The site on this DUF3291 domain-containing protein from Bacillales poses a problem of covering an uneven, greasy surface. A helix displays aromatic and aliphatic side chains between arginines, next to strands and a tryptophan-bearing loop, and a binder has to displace water there without stranding polar groups.

Target sequence: MLISVTRVRLKGRWALPFFIYHIVRSNQQLNGAAGMLHSDLTRDSWIVGWTMSAWENKDRMLEYRNRGDHAKAMRIARRIGDEFEAVHWEADTIPSWTEAKTRLHQKYGRKSDTRKR

Starting minibinder, 92 residues: MSDEAEEFLRELFPSWKELAILILEDEYNDRVIPLSVEPSVERLGPDREGFRVTVDAEYIPLDPRGRKLRRRTGRSIVEFTPNPMSITLELN

Structure prediction before any mutation:
């Protein structure tokens, strides 16, 4: 199965309601998505959030990401966020959040020293 | 959640109001005239951690030619629960 993990850091606290709207719209689309096996959310803080989804295969994930409400939400998110990080990989089991965060930070770790808000 | 979390959510009331208008315009695919937009926050309960942010709106939708339609009401609700964090949105 394909695991997809995203991390979003918002420009400031003012952006939180707009980000929540994005998450709700994406989750509504996600609940109807073909090939979705698992989803979860967590936070590091009010302005740093994480999403996880698991898919039968990469094509199913790409079908979701390129559709309607998710595509619209991503355009809005670019206006309100500072950091948009994503990683995906093949796995046989649903990872822990510790593993998921480690994988994403390994991909982006060289940039972690630039965020302050 | 703490009193600091409630104060933080109240500090965001201007953004909650702006978002509520955007949600209504998205649902109608056109502009609306907001008559009142009232955000509020409350604790979920004495035995349950979390908060509920509610935005109650009264508004007049416009048609594509800018003419006023019938006045309507709407409500959006977001609930914050710390373990696990959950989000519920209700639109009318």
């Amino acid at each position: 199965m394909l695991i997809s993990v995203t991390r979003v850091r918002l420009k400031g606290r003012w952006a939180l309601p707009f980000f929540i709207y994005h998450i709700v719209r994406s989750n509504q689309q996600l609940n109807g998505a073909a090939g979705m096996l698992h989803s979860d959310l967590t936070r590091d803080s009010w302005i740093v959030g994480w999403t996880m989804s698991a898919w039968e295969n990469k094509d199913r994930m790409l079908e979701y990401r390129n559709r309607g409400d998710h595509a619209k939400a991503m355009r809005i998110a670019r206006r309100i966020g500072d950091e948009f990080e994503a990683v995906h990989w093949e796995a046989d089991t649903i990872p822990s959040w510790t593993e998921a965060k480690t994988r994403l930070h390994q991909k982006y770790g060289r940039k972690s020293d630039t965020r302050k808000r | 959640m703490s009193d600091e979390a409630e104060e933080f959510l109240r500090e965001l009331f201007p953004s909650w109001k702006e978002l509520a208008i955007l949600i209504l315009e998205d649902e109608y695919n056109d502009r609306v005239i907001p008559l009142s937009v009232e955000p509020s926050v409350e604790r979920l309960g004495p035995d349950r951690e979390g908060f509920r942010v509610t935005v109650d709106a009264e508004y007049i939708p416009l048609d594509p030619r800018g003419r006023k339609l019938r006045r309507r009401t709407g409500r959006s609700i977001v609930e914050f629960t710390p373990n696990p964090m959950s989000i519920t949105l209700e639109l009318n």

All the structures and binding effects described here were calculated, and none was measured. Each variant was built on the best design so far, the incumbent, and compared with it. Edits always refer to the binder, and target residues are labelled as such.

## Variant 1: Trp16Phe + Leu19Pro

Trp16Phe + Leu19Pro was predicted to impair binding. In the binder's first helix, Trp16 had rested against target Pro17 and Ile20, and Leu19 against target Pro17, Phe18 and Tyr21. The variant could not be placed reliably. Either the smaller ring or the helix-breaking proline could have been responsible.

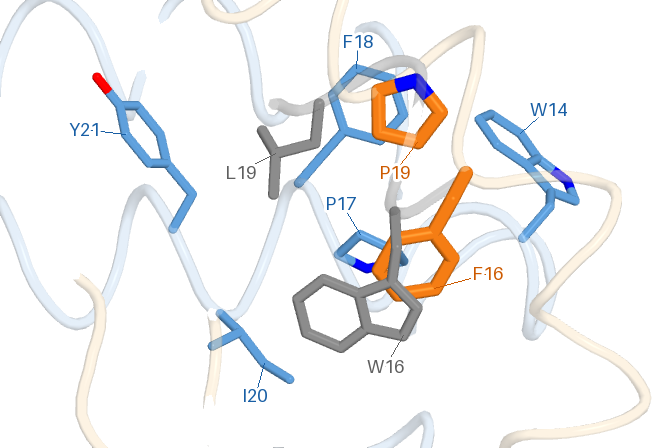
Trp16Phe + Leu19Pro near target Pro17, Phe18, Ile20 and Tyr21, with old side chains gray, new ones orange and target residues blue. These views use one predicted model apiece and draw its polar contacts as dashes; the discussion ignores those that don't recur across predictions.

## Variant 2: Met1Phe + Ser15Asp

Predicted affinity was lower with Met1Phe + Ser15Asp. The terminal Met1 had no consistent partner, while helical Ser15 had touched target Pro17 and hydrogen-bonded to the backbone of target Trp14. No dependable complex emerged. A carboxylate may be costly to bury there, but the edits were not separated.

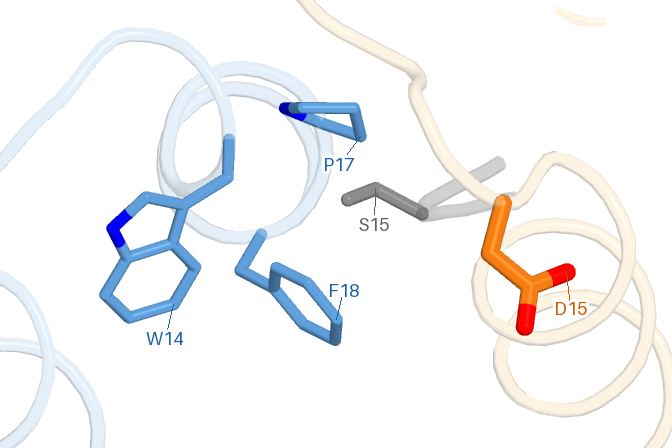
Ser15Asp, laid onto the incumbent's pose, beside target Trp14, Pro17 and Phe18.

## Variant 3: Leu19Pro

Leu19Pro alone was disfavored by the calculation, and its binding geometry was uncertain. Proline lacks the amide hydrogen that a helix needs, so it plausibly distorted the stretch facing target Pro17, Phe18 and Tyr21.

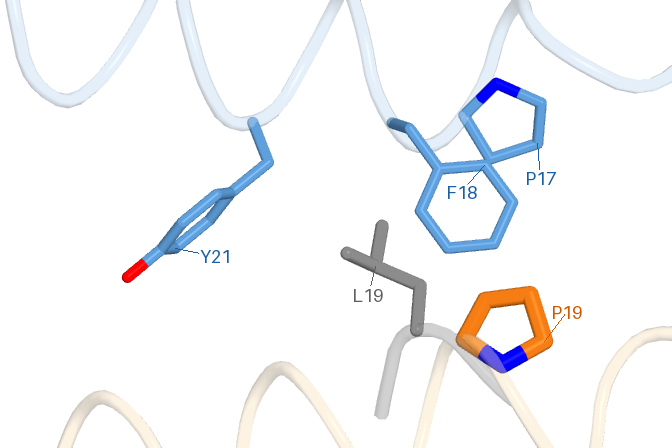
Leu19Pro, superimposed on the incumbent's pose, with target Pro17, Phe18 and Tyr21.

## Variant 4: Leu9Lys + Leu22Met

Leu9Lys + Leu22Met was predicted to diminish binding. Both sat in the first helix, where Leu22 had met target Phe18 and Leu9 had no lasting target contact. Without a trustworthy model of the complex, the cause stayed unclear, though a charge at position 9 might have disturbed the binder's own packing.

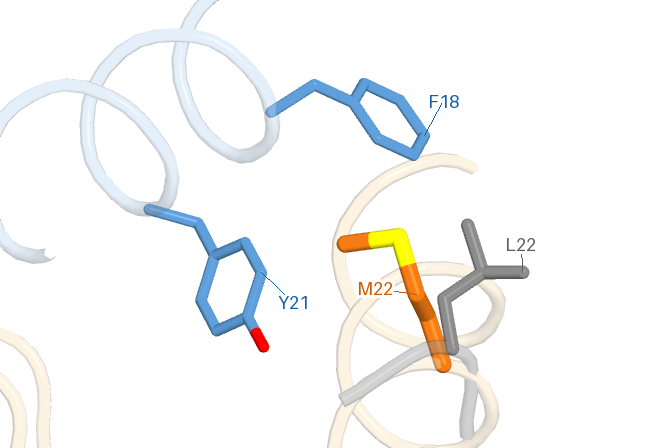
Leu22Met beside target Phe18 and Tyr21.

## Variant 5: Leu19Ala

Leu19Ala was predicted to improve binding and became the incumbent. Alanine kept leucine's contacts with target Pro17, Phe18 and Tyr21. Binder Trp16 and Ala20 now also reached that tyrosine, Trp16 with a hydrogen bond. A small side chain probably let the helices settle closer while, unlike proline, preserving the helical backbone.

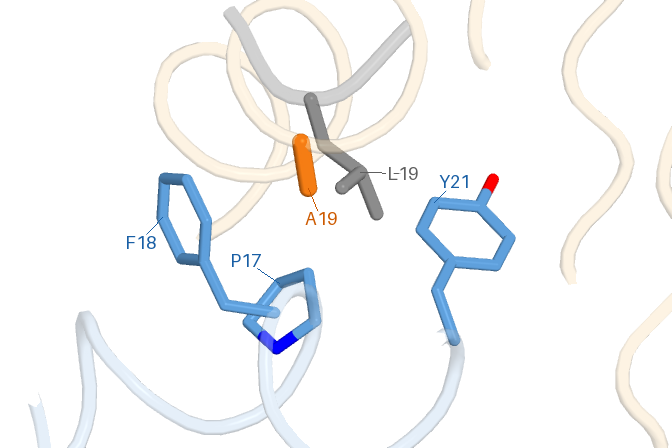
Leu19Ala facing target Pro17, Phe18 and Tyr21.

## Variant 6: Ser76Gln + Leu89Gln

The calculation disfavored Ser76Gln + Leu89Gln. In the third strand, Ser76 had hydrogen-bonded to target Tyr21, whereas glutamine found no stable partner. In the fourth, Leu89 had covered target Tyr21 and Val24, and its replacement only grazed the valine. Binder Trp16 and Ala20 also lost the tyrosine. Flexible amides seemed poorly suited to this largely nonpolar patch.

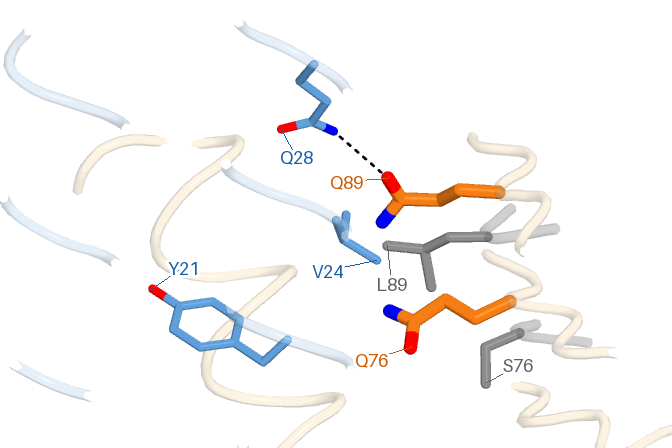
Ser76Gln + Leu89Gln around target Tyr21, Val24 and Gln28.

## Variant 7: Leu22Met + Phe80Ile

Leu22Met + Phe80Ile left predicted affinity about the same and was not kept. Methionine maintained the contact with target Phe18. In the third strand, Ile80 retained target Trp46 but lost target Ile20, and the hydrogen bond from binder Trp16 to target Tyr21 disappeared. These losses were apparently tolerable or offset.

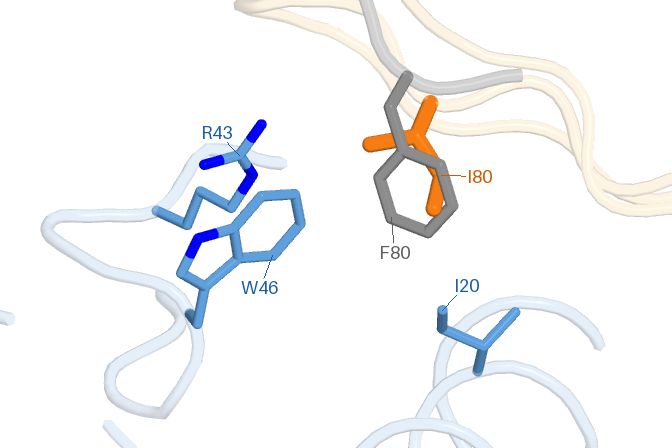
Phe80Ile among target Ile20, Arg43 and Trp46.

## Variant 8: Ser15Leu

Ser15Leu made little difference to predicted binding, so the incumbent stayed. Serine had touched target Trp14 and Pro17, and leucine lay against target Trp14 and Phe18. Binder Phe80 gained target Leu16 while binder Trp16 lost target Ile20, which suggested an even trade.

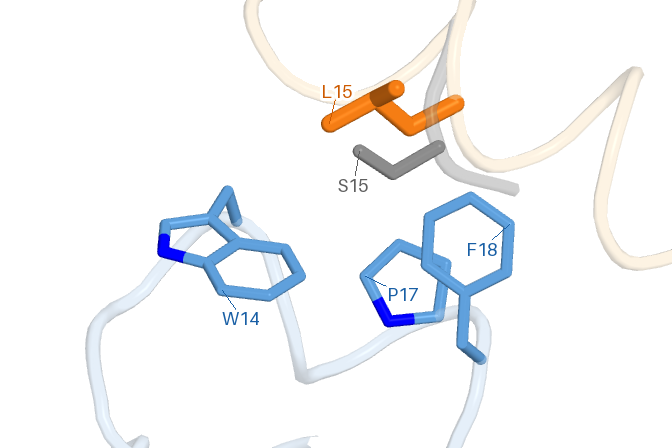
Ser15Leu next to target Trp14, Pro17 and Phe18.

## Variant 9: Ala5Asp + Phe8Met

Predicted affinity was higher with Ala5Asp + Phe8Met, and both edits were carried forward. Early in the first helix, Ala5 had only brushed target Trp46. Aspartate lay against that ring, hydrogen-bonded to the residue and formed a salt bridge with target Arg117.

Met8 kept target Arg13 and Trp46 but gave up target Leu16, which binder Phe80 picked up, and binder Met1 joined the tryptophan. An indole offers an NH donor as well as a greasy face, so an acceptor beside flexible nonpolar groups made chemical sense, although neither edit was tested alone.

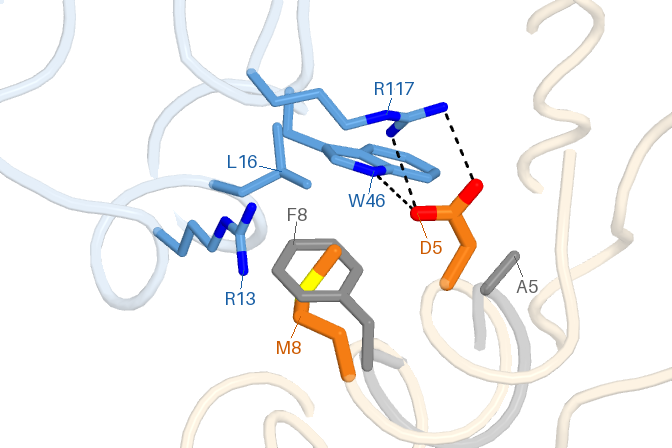
Ala5Asp + Phe8Met with target Arg13, Leu16, Trp46 and Arg117.

## Variant 10: Asp26Trp + Val78Phe

Asp26Trp + Val78Phe was predicted to impair binding severely. Helical Asp26 had formed salt bridges with target Arg25 and Lys72, whereas tryptophan merely leaned on target Tyr21 and Lys72. In the third strand, Val78 had sat against target Ile20, which phenylalanine hardly reached. Binder Trp16, Ala19 and Ala20 all lost target Tyr21. Lost charge pairing and excess bulk could both have contributed.

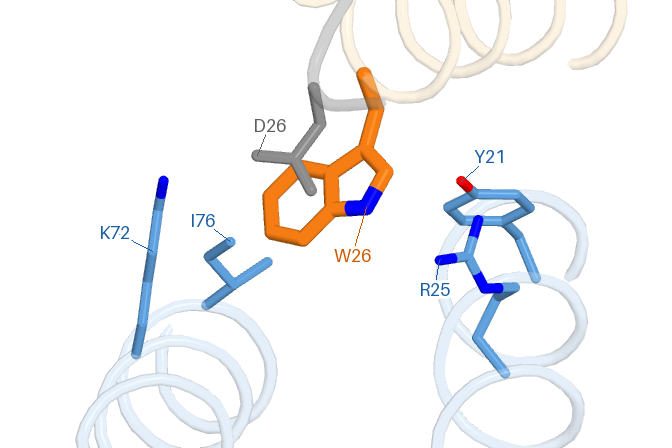
Asp26Trp near target Tyr21, Arg25, Lys72 and Ile76.

## Variant 11: Glu18His

The calculation was indifferent to Glu18His, which was not retained. Either side chain reached from the helix to target Phe18. The salt bridge between binder Asp5 and target Arg117 vanished, hinting that it mattered little.

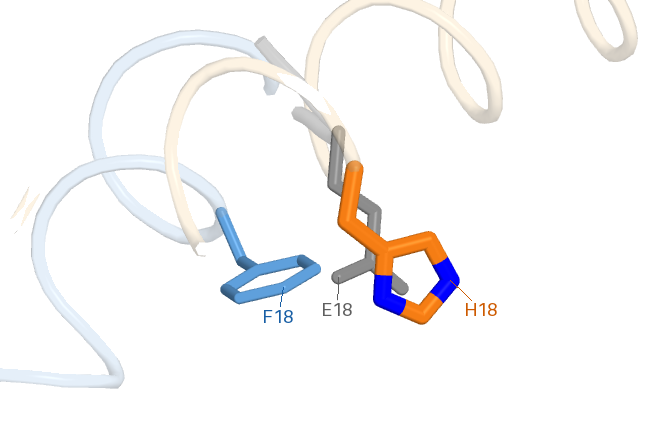
Glu18His beside target Phe18.

## Variant 12: Ser15Leu + Pro84Ser

Ser15Leu + Pro84Ser was predicted to boost binding and became the incumbent. Where Ser15 had touched only target Pro17, leucine spanned target Trp14, Pro17 and Phe18, and binder Trp16 gained target Leu16.

Ser84, at the start of the fourth strand, only skimmed target Thr42 and Arg43. However, binder Pro82 and Asn83 gained backbone hydrogen bonds to target Arg43 and Thr42, respectively. Since Ser15Leu alone had been neutral earlier, removing proline may have helped by freeing the backbone to meet the target strand.

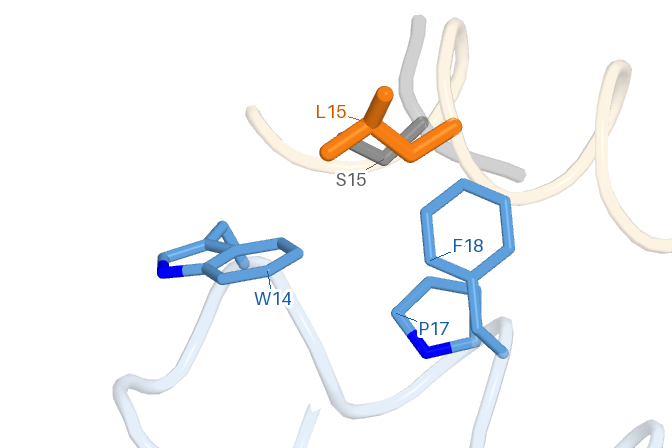
Ser15Leu against target Trp14, Pro17 and Phe18.

## Variant 13: Ser76Leu

Ser76Leu was favored by the calculation and carried forward. Serine at this strand position no longer had a regular target partner, but leucine reached target Ile20. Binder Met85 and Ile87 also gained target Leu41. Leucine probably supplied an aliphatic surface that neither serine nor the earlier glutamine could offer.

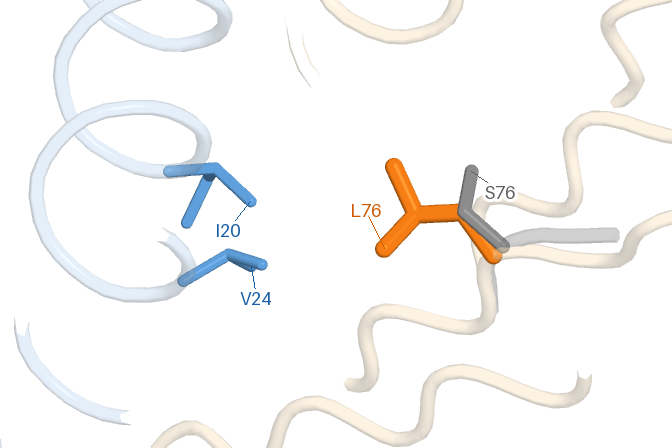
Ser76Leu near target Ile20 and Val24.

## Variant 14: Met85Phe

With Met85Phe, predicted affinity was essentially unchanged, and the incumbent stood. Methionine in the fourth strand had touched target Phe19 and Leu41. Phenylalanine met target Ile20, Ile23, Leu41, Thr42 and Arg43, and binder Ile87 gained target Val24. The contacts did not explain why broader coverage brought no benefit.

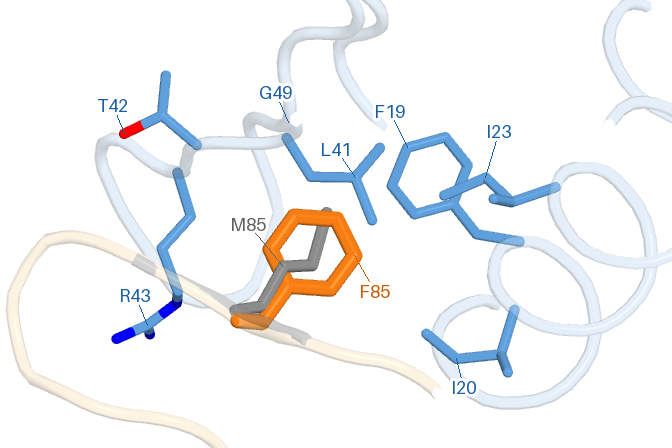
Met85Phe among target Phe19, Ile20, Ile23, Leu41, Thr42 and Arg43.

## Variant 15: Leu9Tyr

Predicted affinity was far lower with Leu9Tyr. Leucine by now touched target Trp46, as did tyrosine, but binder Met1 and Phe80 lost that ring and binder Leu12 lost target Pro17. The larger, more polar side chain may have disrupted packing around the first helix, as lysine might have done earlier.

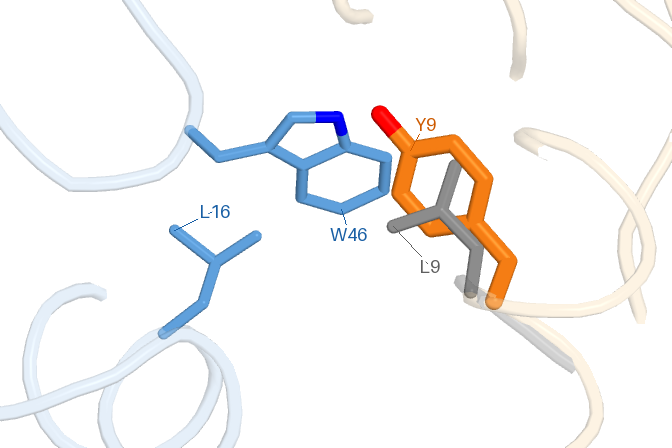
Leu9Tyr beside target Leu16 and Trp46.

## Variant 16: Leu15Ser

The reversion Leu15Ser had no clear effect on predicted binding, and leucine stayed. Serine held target Pro17 and Phe18 while losing target Trp14. This supported the inference that Pro84Ser had mattered more in their joint variant.

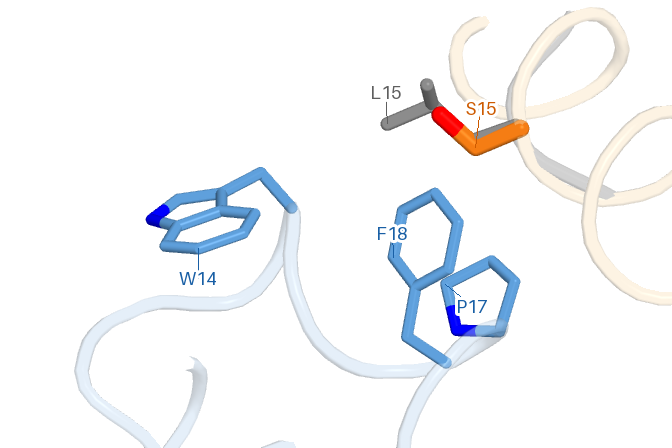
Leu15Ser with target Trp14, Pro17 and Phe18.

## Variant 17: Ile87Lys

Ile87Lys was predicted to diminish binding sharply. From the fourth strand, isoleucine had nestled among target Ile20, Ile23 and Leu41, and the lysine variant gave no reliable docking arrangement. Burying a charge among aliphatic groups was the likely penalty.

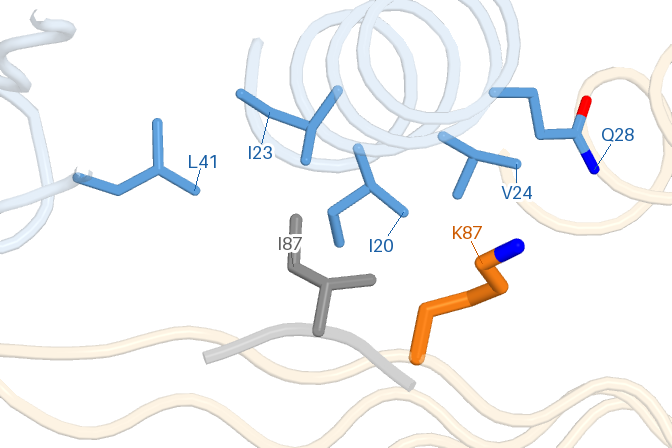
Ile87Lys near target Ile20, Ile23, Val24 and Leu41.

## Variant 18: Leu15Phe

Leu15Phe came out about level in the calculation and was not adopted. Phenylalanine touched target Trp14, Pro17 and Phe18 just as leucine had, so an aromatic ring appeared to add little at this helical position.

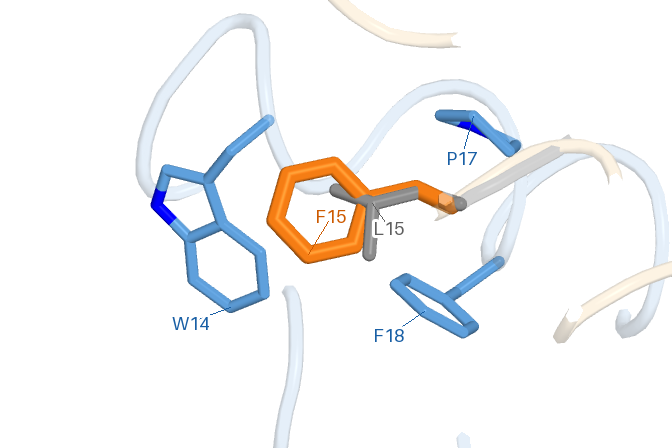
Leu15Phe facing target Trp14, Pro17 and Phe18.

## Variant 19: Leu12Val

Predicted binding held roughly steady with Leu12Val, which was not kept. Leucine in the first helix had pressed against target Pro17, while the shorter valine made only glancing contact with target Trp14 and Pro17. Close packing here seemed dispensable.

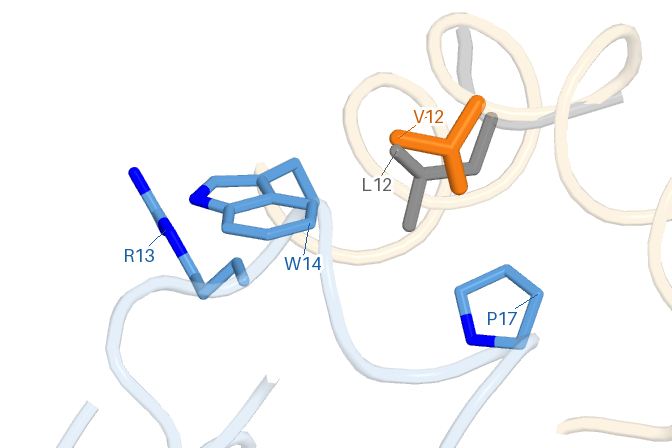
Leu12Val near target Arg13, Trp14 and Pro17.

## The resulting design

The best design overall was variant 13, carrying Ala5Asp + Phe8Met + Ser15Leu + Leu19Ala + Ser76Leu + Pro84Ser. Its predicted affinity was far higher than that of the start, and its interface was modelled with confidence.

Final sequence: MSDEDEEMLRELFPLWKEAAILILEDEYNDRVIPLSVEPSVERLGPDREGFRVTVDAEYIPLDPRGRKLRRRTGRLIVEFTPNSMSITLELN

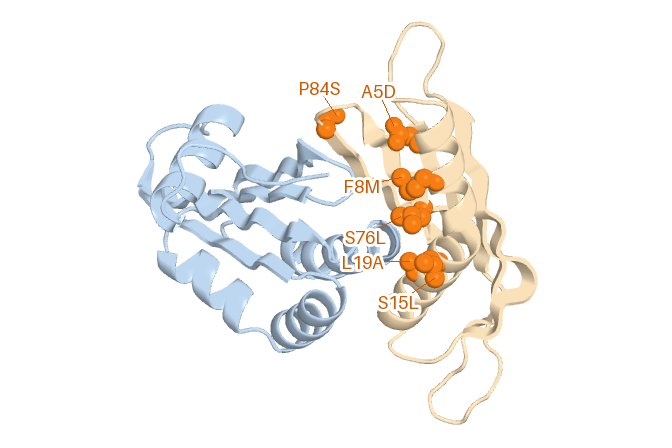
The whole final complex, with the target pale blue, the binder pale orange and side chains that differ from the start as orange spheres.

## What this target wants

The predictions favored a binder helix fitted closely against target Pro17, Phe18, Ile20 and Tyr21, with a small, helix-compatible alanine at binder position 19 amid Trp16, Leu22 and Ile23. From the binder's sheet, they favored aliphatic side chains at positions 76 and 87, which together with Val78 covered target Ile20, Ile23 and Leu41. Target Trp46 was surrounded by nonpolar groups, including binder Met8, Leu9 and Phe80.

The favored polar features rested on paired edits and were less certain: binder Asp5 at target Trp46, binder Asp26 at target Arg25, and serine at binder position 84, beside backbone hydrogen bonds to target Thr42 and Arg43. Binder positions 12, 18 and 85 tolerated the replacements tried, and position 15 accepted serine, leucine or phenylalanine.

The calculations argued against proline at binder position 19, tyrosine at 9 and lysine at 87. As pairs, glutamines at 76 and 89 and large aromatics at 26 and 78 were also disfavored. Overall, the predictions favored side chains matched in size and polarity to their surroundings over simply adding bulk.